The starting design is an antibody Fv set against a DUF4333 domain-containing protein from Mycobacteriaceae. All structures and binding changes here are computed predictions, not observations.

Target sequence: MMRVRVGAAVLMGLVALSPAACSSKTTVKSDDAAKQVVKLVSDQNKFTPTDVKCPSDVEATKGAQFDCHFTGPRKVQYVAHMKIVKVDGERITCDIKVEKAP

Starting design: VH: EVQLVQSGAEVKKPGASVKVSCKASGYTFTDYAIHWVRQAPGQGLEWIGGISLDLELEFYRRKFQGRVTMTADTSTSTVYMELSSLRSEDTAVYYCARDLDDNYVFAYWGQGTLVTVSS VL: DVQVTQSPSSLSASVGDRVTITCRSSESLDNDYRPSGLSWYLHKPGKAPQLLIYEASKLQSGVPDRFSGSGSGTDFTLTISSLQPEDFATYYCQQNFFSPPTFGQGTKVEIK

Here is the predicted structure of the unmutated complex.
């Protein structure tokens, strides 16, 4: 049985995201978030995920949290825990922690 | 007791490849990642990459991508690092290290393997 | 890549001295969601490095409590409260908050 390790991570870092101003609120562009997850993973691995899914309609505010999911080699499922640490005009700075999905 | 035991020193010519082994004992081999860190003469420590055995995933520092391959043999509890197209600046002591909790904290280390690249 | 820089590069000390070594990062190594990603190692010639401190201040199992770590954000300190003969070595800080992990250039602690 695979050991579950709370807080264990494969990749960690910060990424910049762009806001989308749609209707009455500013949100994280989900395709931009997915692209940044792809970049982080492919920069340090030989595989490039093609199925990264991030939620839509995440409000672009400090402290917002959301998870992106993707499949890695051998169909292992991964989660990228995304946490907005700064919003500065059109620049969103987001903490990323990638680990095996539960 | 966690132990990592590495293969012996190597002398190589430029352009050759080297494969260093790291045999692990004292824990469940597939529960932890194994990393490789090197130290060139007069230099500090430099992370090369690692392999997560339960995820079967390799990750490399960008400057080594294309020249380094990390593999594992679970039947012998051994990880291998192969570095190709060797240059004189690859002369270093190469260490394997076990991750503490897949967090790039290097809790246990092998004894080191000197690789010398010279004409 | 995120850089960490140690100060001083070397120092001379006597047994019993209090020694402090600093590590400065080009980027913050913690935030509201993750603890400090800063570790300290001891390295002697011909020996493997030894983990001393992780998460800025957590003492690794089997490490004497004369070693302590402190700091947050960009500034971190390793303290040896009373230097022992076996503590003459090179010390490295290492950040693991960002991928890839990176090491400081080292601080050599020599006998005075």
């Amino acid at each position: 049985m695979m050991r579950v390790r709370v807080g264990a991570a494969v990749l960690m870092g910060l990424v910049a995201l762009s806001p989308a101003a749609c209707s009455s609120k500013t949100t994280v562009k989900s395709d931009d978030a997915a692209k940044q997850v792809v970049k982080l993973v492919s920069d340090q691995n030989k595989f490039t995920p093609t199925d990264v899914k991030c939620p839509s309609d995440v409000e672009a505010t400090k402290g917002a949290q959301f998870d992106c999911h993707f499949t890695g080699p051998r169909k292992v499922q991964y989660v990228a825990h995304m946490k907005i640490v700064k919003v500065d005009g059109e620049r969103i700075t987001c903490d990323i922690k990638v680990e095996k999905a539960p | 007791e966690v132990q990592l035991v590495q293969s012996g020193a190597e002398v190589k010519k430029p352009g050759a490849s080297v494969k260093v082994s790291c045999k692990a004992s004292g824990y469940t081999f597939t529960d932890y990642a194994i990393h490789w860190v090197r130290q060139a003469p007069g230099q500090g420590l430099e992370w090369i990459g690692g392999i997560s055995l339960d995820l079967e995933l390799e990750f490399y520092r960008r400057k080594f991508q294309g020249r380094v391959t990390m593999t594992a043999d679970t039947s012998t509890s051994t990880v291998y690092m192969e570095l190709s197209s060797l240059r004189s600046e690859d002369t270093a002591v190469y260490y394997c290290a076990r991750d503490l909790d897949d967090n790039y904290v290097f809790a246990y280390w092998g004894q080191g393997t000197l690789v010398t690249v010279s004409s | 890549d995120v850089q960490v820089t140690q100060s001083p590069s070397s120092l001379s000390a006597s047994v019993g001295d209090r020694v402090t070594i600093t590590c400065r990062s080009s980027e913050s190594l913690d935030n509201d969601y993750r603890p400090s990603g800063l570790s300290w190692y001891l390295h002697k010639p011909g020996k493997a490095p030894q983990l001393l401190i992780y998460e800025a201040s957590k003492l690794q199992s089997g490490v004497p409590d004369r070693f302590s770590g402190s700091g947050s954000g960009t500034d971190f300190t390793l303290t040896i409260s009373s230097l022992q003969p076996e503590d003459f070595a090179t010390y490295y800080c290492q950040q693991n908050f960002f991928s890839p992990p990176t090491f400081g250039q080292g601080t050599k602690v020599e006998i005075k």

H: and L: mark the binder's heavy and light chains; unprefixed residues belong to the target. Numbering is sequential along each chain.

In CDR-H2, H:Leu55 and H:Leu57 rest against Tyr78, while nearby H:Tyr60 makes a backbone hydrogen bond with Gln44. Aspartates in CDR-H3 pair with Arg3 and Arg5. CDR-L1 meets Lys83, Val85 and Asp95, and CDR-L3 lies along Leu11 to Leu14. Each mutant is made from, and compared with, the template: the best design so far.

## Mutant 1

L:Asn31 hydrogen-bonds to Asp95. Does L:N31D improve complementarity at the interface?

Result: Yes, predicted binding improves, and this becomes the template. L:Asp31 leaves Asp95 and rests on Val85. H:Leu55 and H:Glu56 gain backbone hydrogen bonds to Tyr78, though H:Glu56 loses its salt bridge to Arg74. The benefit may come from this resettling of CDR-H2.

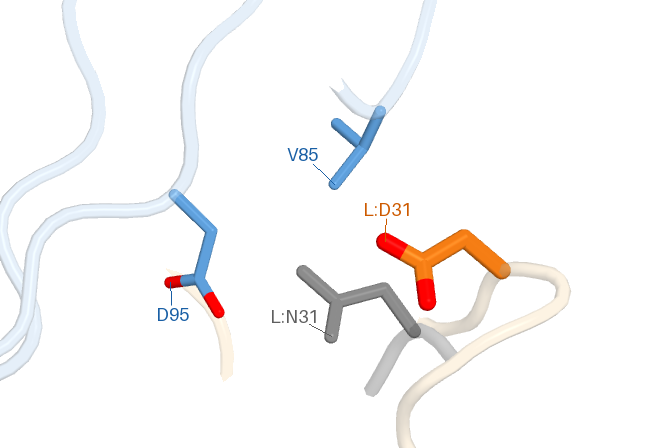
L:N31D beside Val85 and Asp95, with the old side chain gray, the new one orange and target residues blue. These views use one predicted model apiece and draw its polar contacts as dashes; the discussion ignores those that don't recur across predictions.

## Mutant 2

L:Tyr33 lies against Lys62, Lys83 and Val85 and hydrogen-bonds to the Gly63 backbone. L:Arg34 touches Met12 and pairs with Asp95. Does L:Y33E with L:R34N enhance binding?

Result: No, the pair reduces predicted binding and is dropped. L:Glu33 forms a salt bridge with Lys83, while L:Asn34 only grazes Asp95. Losing the ring's packing, the arginine's salt bridge or both could be responsible.

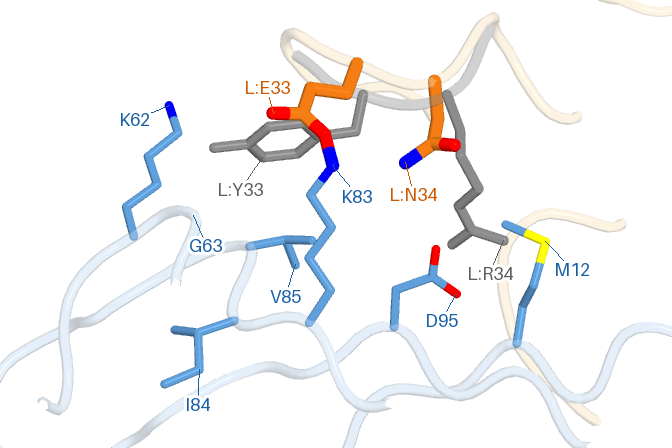
L:Y33E and L:R34N with Met12, Lys62, Lys83, Val85 and Asp95.

## Mutant 3

L:Ser99 touches Leu11 and hydrogen-bonds to Gln44. Is L:S99E favourable or unfavourable for binding?

Result: Neither; it looks neutral in the prediction, so the template stands. L:Glu99 still bonds to Gln44 and adds a salt bridge to Arg5, perhaps offset by the lost Leu11 contact.

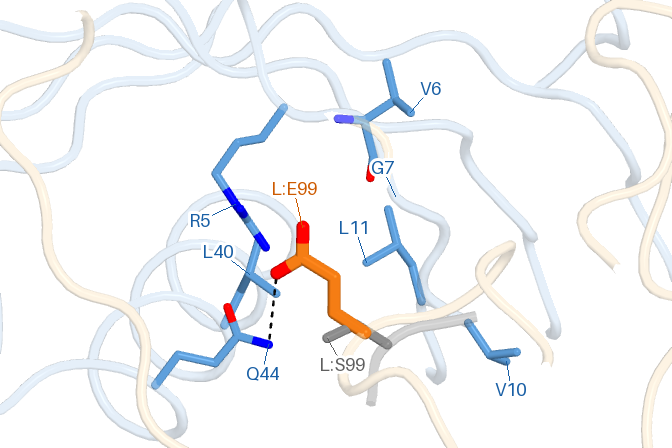
L:S99E with Arg5, Leu11 and Gln44.

## Mutant 4

L:Phe98 rests on Met12. Does L:F98Y improve the fit to the target?

Result: No, predicted binding is essentially unchanged, and phenylalanine stays. L:Tyr98 lies against Leu14 instead, apparently exchanging one hydrophobic contact for a comparable one.

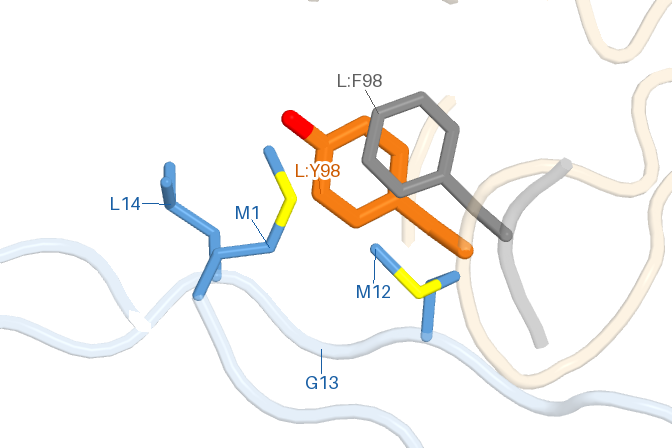
L:F98Y with Met12, Gly13 and Leu14.

## Mutant 5

H:Asp101 forms a salt bridge with Arg5. Does H:D101E enhance binding?

Result: No, modelled binding is about the same, and aspartate stays. The longer H:Glu101 only brushes Arg5, suggesting that this salt bridge contributes little.

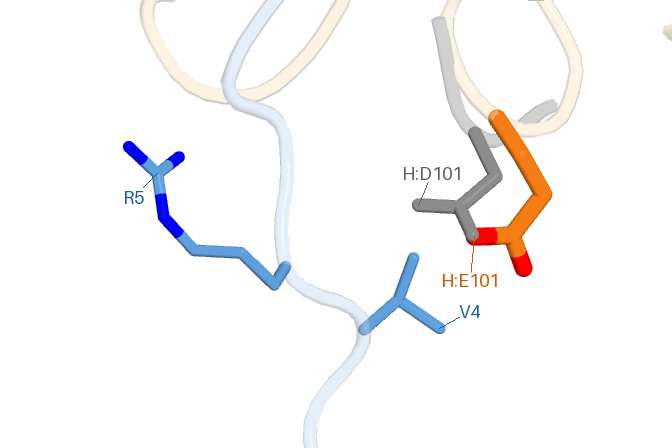
H:D101E with Val4 and Arg5.

## Mutant 6

H:Tyr104 lightly touches Ala9, Val10 and Gln44. Is H:Y104L favourable or unfavourable?

Result: Neither; it is predicted to be neutral and is not kept. H:Leu104 merely grazes Ala9. In this pose, the ring probably has little contact to lose.

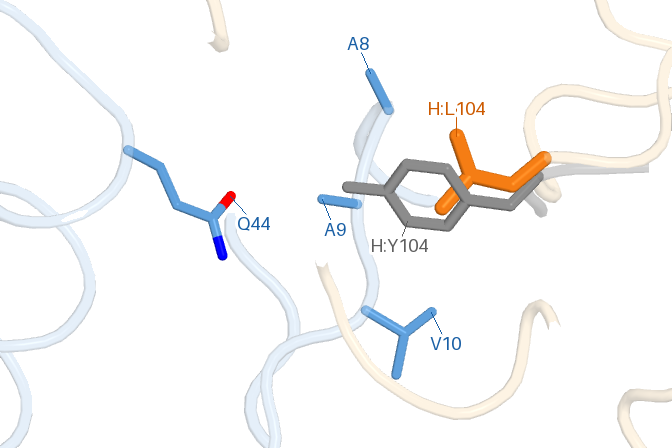
H:Y104L with Ala9, Val10 and Gln44.

## Mutant 7

H:Asp102 sits against Val6 and Gly7, while L:Tyr33 contacts Lys62, Gly63, Lys83 and Val85. Does H:D102H with L:Y33Q improve complementarity?

Result: No, predicted binding worsens, and the template stands. H:His102 meets Ala8 and Val10, and L:Gln33 retains only Lys83. Lost aromatic packing is a plausible cause, but the histidine's share cannot be separated.

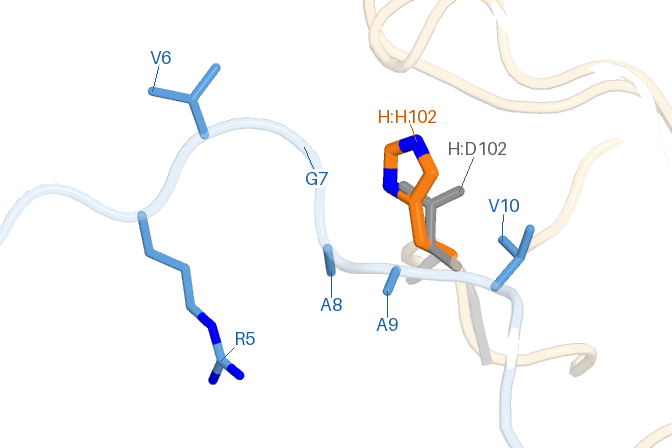
H:D102H with Val6, Gly7, Ala8 and Val10.

## Mutant 8

L:Ser99 has its Leu11 contact and Gln44 hydrogen bond. Does L:S99L enhance binding?

Result: No, computed binding is practically unaltered, and serine stays. L:Leu99 leans on Gln44 without the hydrogen bond, so that bond seems dispensable or replaceable by packing.

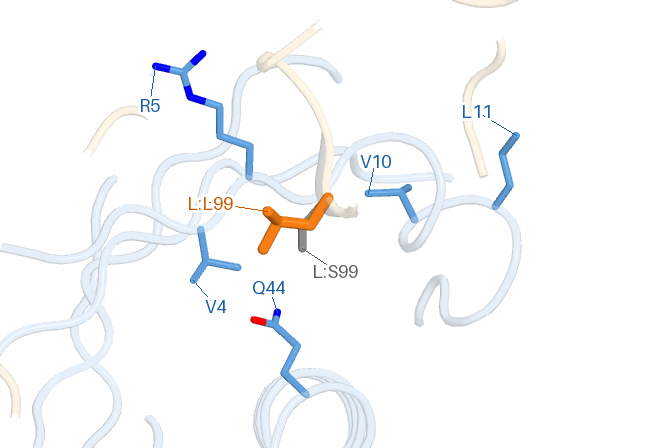
L:S99L with Val10, Leu11 and Gln44.

## Mutant 9

H:Glu58 pairs with Arg74, and its backbone hydrogen-bonds to Asn45. Is H:E58T favourable or unfavourable?

Result: Unfavourable for predicted binding, so glutamate stays. H:Thr58 keeps the backbone bond but loses the salt bridge, and H:Gln65 loses its hydrogen bond to the Asp43 backbone. Holding Arg74 probably takes glutamate's charge and reach.

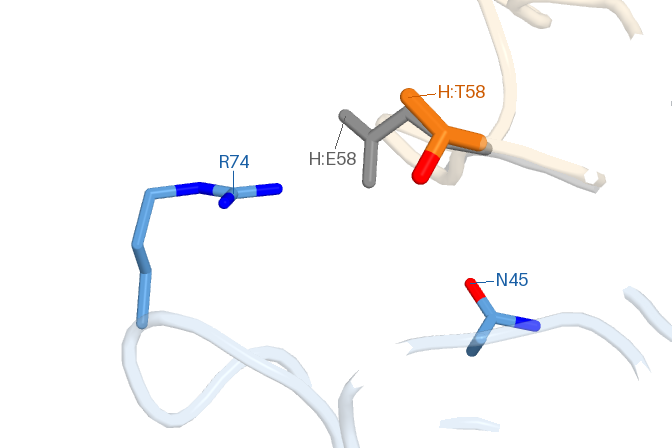
H:E58T with Asn45 and Arg74.

## Mutant 10

H:Leu55 touches Gly7 and Glu99, and its backbone hydrogen-bonds to Tyr78. Does H:L55V improve complementarity?

Result: No, predicted binding worsens sharply, and leucine stays. The mutant cannot be placed reliably on the target, so its contacts are unknown. Valine, shorter and branched next to the backbone, may fill the site poorly or distort the loop.

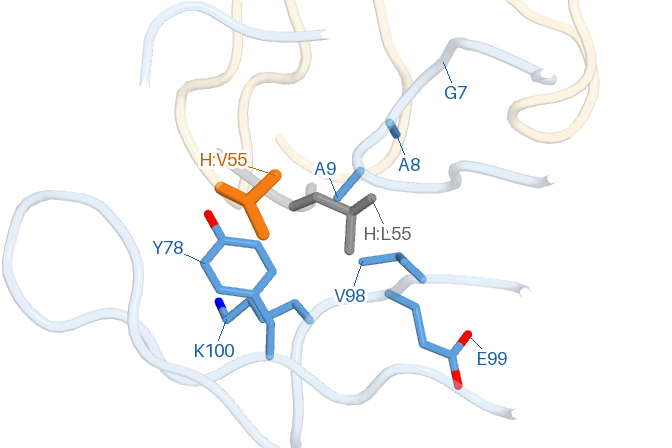
H:L55V with Gly7, Tyr78 and Glu99.

## Mutant 11

The H:Asp54 backbone hydrogen-bonds to Lys100, and L:Ser99 contacts Leu11 and Gln44. Does H:D54K with L:S99T enhance binding?

Result: Yes, the pair enhances predicted binding, and both mutations enter the template. The pose shifts: H:Lys54 scarcely reaches Lys100, while L:Thr99 touches Met1 and Gln44 and hydrogen-bonds to the Met2 backbone. Threonine's extra methyl group or the charge reversal might encourage the new placement; neither can be credited alone.

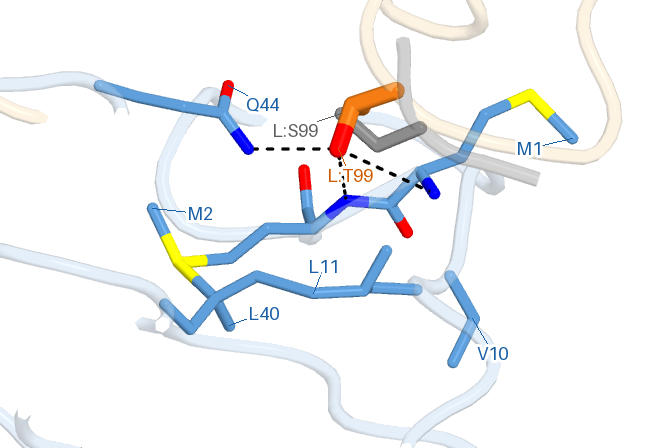
L:S99T with Met1, Met2, Leu11 and Gln44.

## Mutant 12

H:Leu57 nestles against Pro73 and Tyr78. Is H:L57E favourable or unfavourable?

Result: Strongly unfavourable in the prediction, so leucine stays. No dependable bound arrangement emerges. A carboxylate between these largely nonpolar rings would probably shed water without gaining a compensating partner.

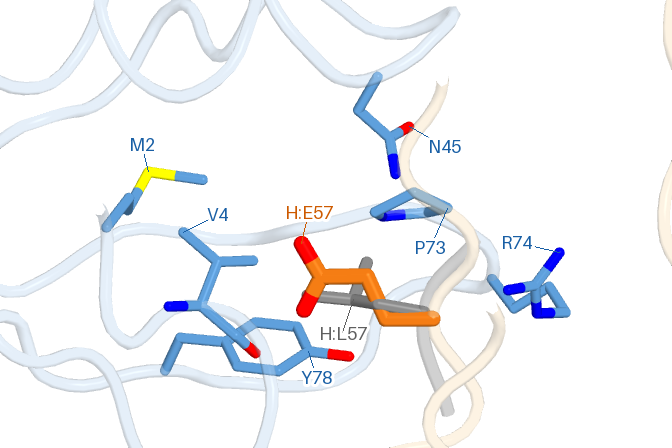
H:L57E laid onto the template's pose, with Pro73, Arg74 and Tyr78.

## Mutant 13

H:L57D puts a shorter acid where H:Leu57 meets Pro73 and Tyr78. Does it improve the fit?

Result: No, predicted binding is far worse, the placement is again uncertain, and the template stands. The failure of both acids suggests that this patch needs a hydrophobic partner.

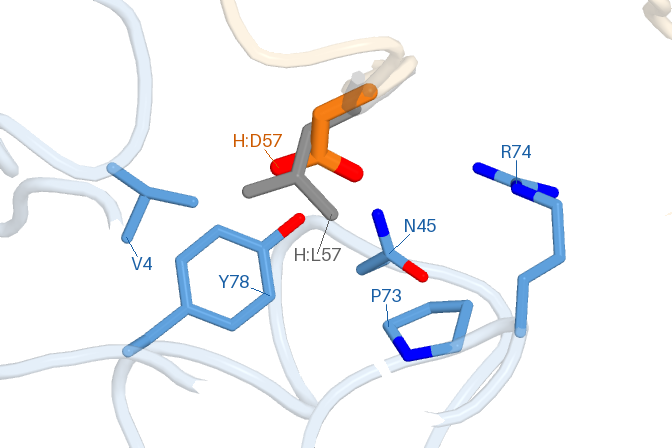
H:L57D laid onto the template's pose, with Pro73, Arg74 and Tyr78.

## Mutant 14

L:Asp31 now sits near Asp95, which is also negatively charged. Does the reversion L:D31N enhance binding?

Result: Yes, it enhances modelled binding and becomes the template. L:Asn31 hydrogen-bonds to Asp95 and touches Val85. The pose shifts, bringing H:Phe59 and H:Tyr104 onto Val10. Relief of charge repulsion is a likely reason. Since the opposite mutation helps in mutant 1, the preference here seems to depend on the pose.

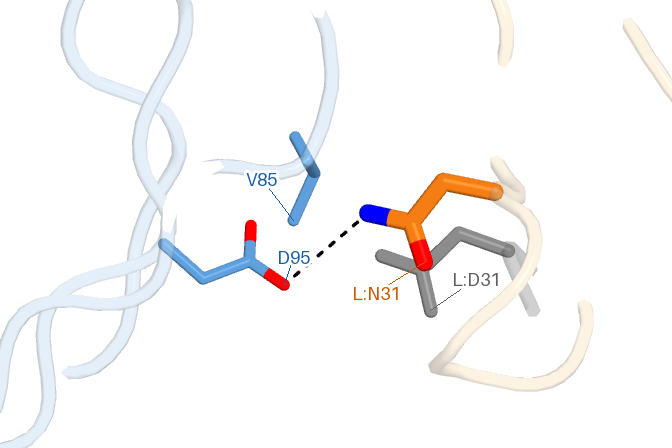
L:D31N with Val85 and Asp95.

## Mutant 15

H:Tyr32 makes no consistent contact with the target. Is H:Y32W favourable or unfavourable?

Result: Neither; it is computed to be about neutral and is not kept. H:Trp32 also finds no lasting partner. The pose shifts, and H:Phe59 and H:Tyr104 lose Val10; the contacts do not explain why this costs so little.

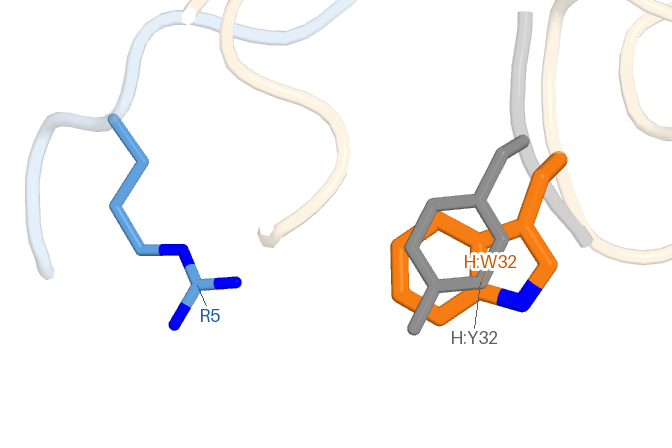
H:Y32W with Arg5.

## Mutant 16

L:Tyr33 contacts Lys62, Gly63, Lys83 and Val85, and L:Arg34 pairs with Asp95. Does L:Y33Q with L:R34W improve complementarity?

Result: No, predicted binding worsens greatly, and both are dropped. L:Gln33 keeps only Lys83. L:Trp34 touches Val10 and Met12 and hydrogen-bonds to Asp95, but the salt bridge is gone. L:Asn31 also loses Val85 and Asp95, and H:Tyr104 its packing against Val10. Together, the mutations appear to disrupt the fit of CDR-L1.

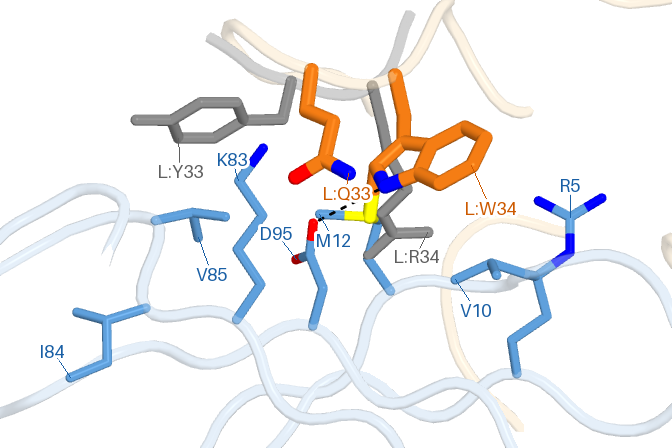
L:Y33Q and L:R34W with Val10, Met12, Lys83, Val85 and Asp95.

## Mutant 17

H:Lys54 grazes Lys100, while L:Tyr33 spans Lys62, Gly63, Lys83 and Val85. Does H:K54E with L:Y33D enhance binding?

Result: No, the pair reduces predicted binding, and the template stands. H:Glu54 pairs with Arg5 and bonds to Lys100 through its backbone, and L:Asp33 pairs with Lys83. The new salt bridges may not repay the loss of the ring, though the heavy-chain charge reversal could also contribute.

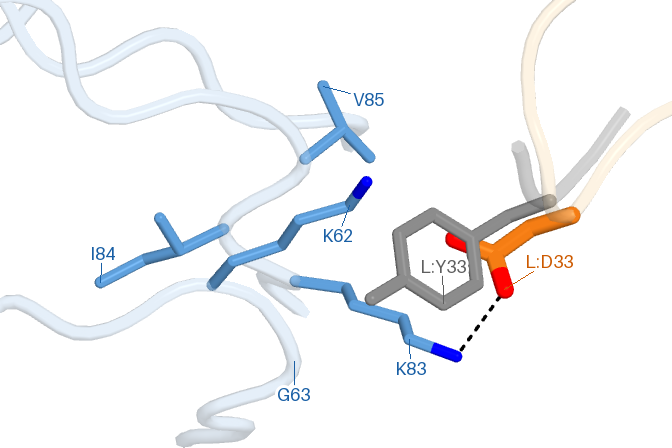
L:Y33D with Lys62, Gly63, Lys83 and Val85.

## The final design

Mutant 14 is the best overall, with far better predicted binding than the start. Because L:Asn31 is restored, it differs only by H:D54K and L:S99T. Its interface is modelled with confidence.

Final sequence: VH: EVQLVQSGAEVKKPGASVKVSCKASGYTFTDYAIHWVRQAPGQGLEWIGGISLKLELEFYRRKFQGRVTMTADTSTSTVYMELSSLRSEDTAVYYCARDLDDNYVFAYWGQGTLVTVSS VL: DVQVTQSPSSLSASVGDRVTITCRSSESLDNDYRPSGLSWYLHKPGKAPQLLIYEASKLQSGVPDRFSGSGSGTDFTLTISSLQPEDFATYYCQQNFFTPPTFGQGTKVEIK

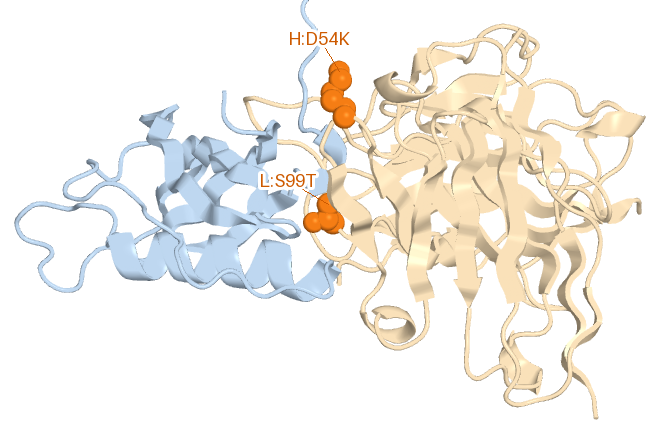
The final complex, with the target pale blue, the binder pale orange and side chains that differ from the start as orange spheres.

For this target, the predictions favour a hydrophobic centre in CDR-H2: H:Leu55 against Val10 and Glu99, and H:Leu57 against Leu11, Pro73 and Tyr78. Beside it they favour a long acid, H:Glu58, facing Arg74. H:Phe59, H:Tyr60 and H:Arg62 extend the modelled interface across Asp43, Gln44 and Lys46, though no mutant tests them.

On the light chain, they favour aromatic L:Tyr33 across Lys62, Lys83 and Val85, and positive L:Arg34 at Asp95, although that evidence comes entirely from double mutants. H:Lys54 and L:Thr99 are favoured as a pair, and with them in place, neutral L:Asn31 suits Asp95 better than an acid.

The predictions argue against an acid replacing H:Leu57, valine replacing H:Leu55 and threonine replacing H:Glu58, and probably against trading the L:Tyr33 ring for a smaller polar side chain, even one that gains a salt bridge.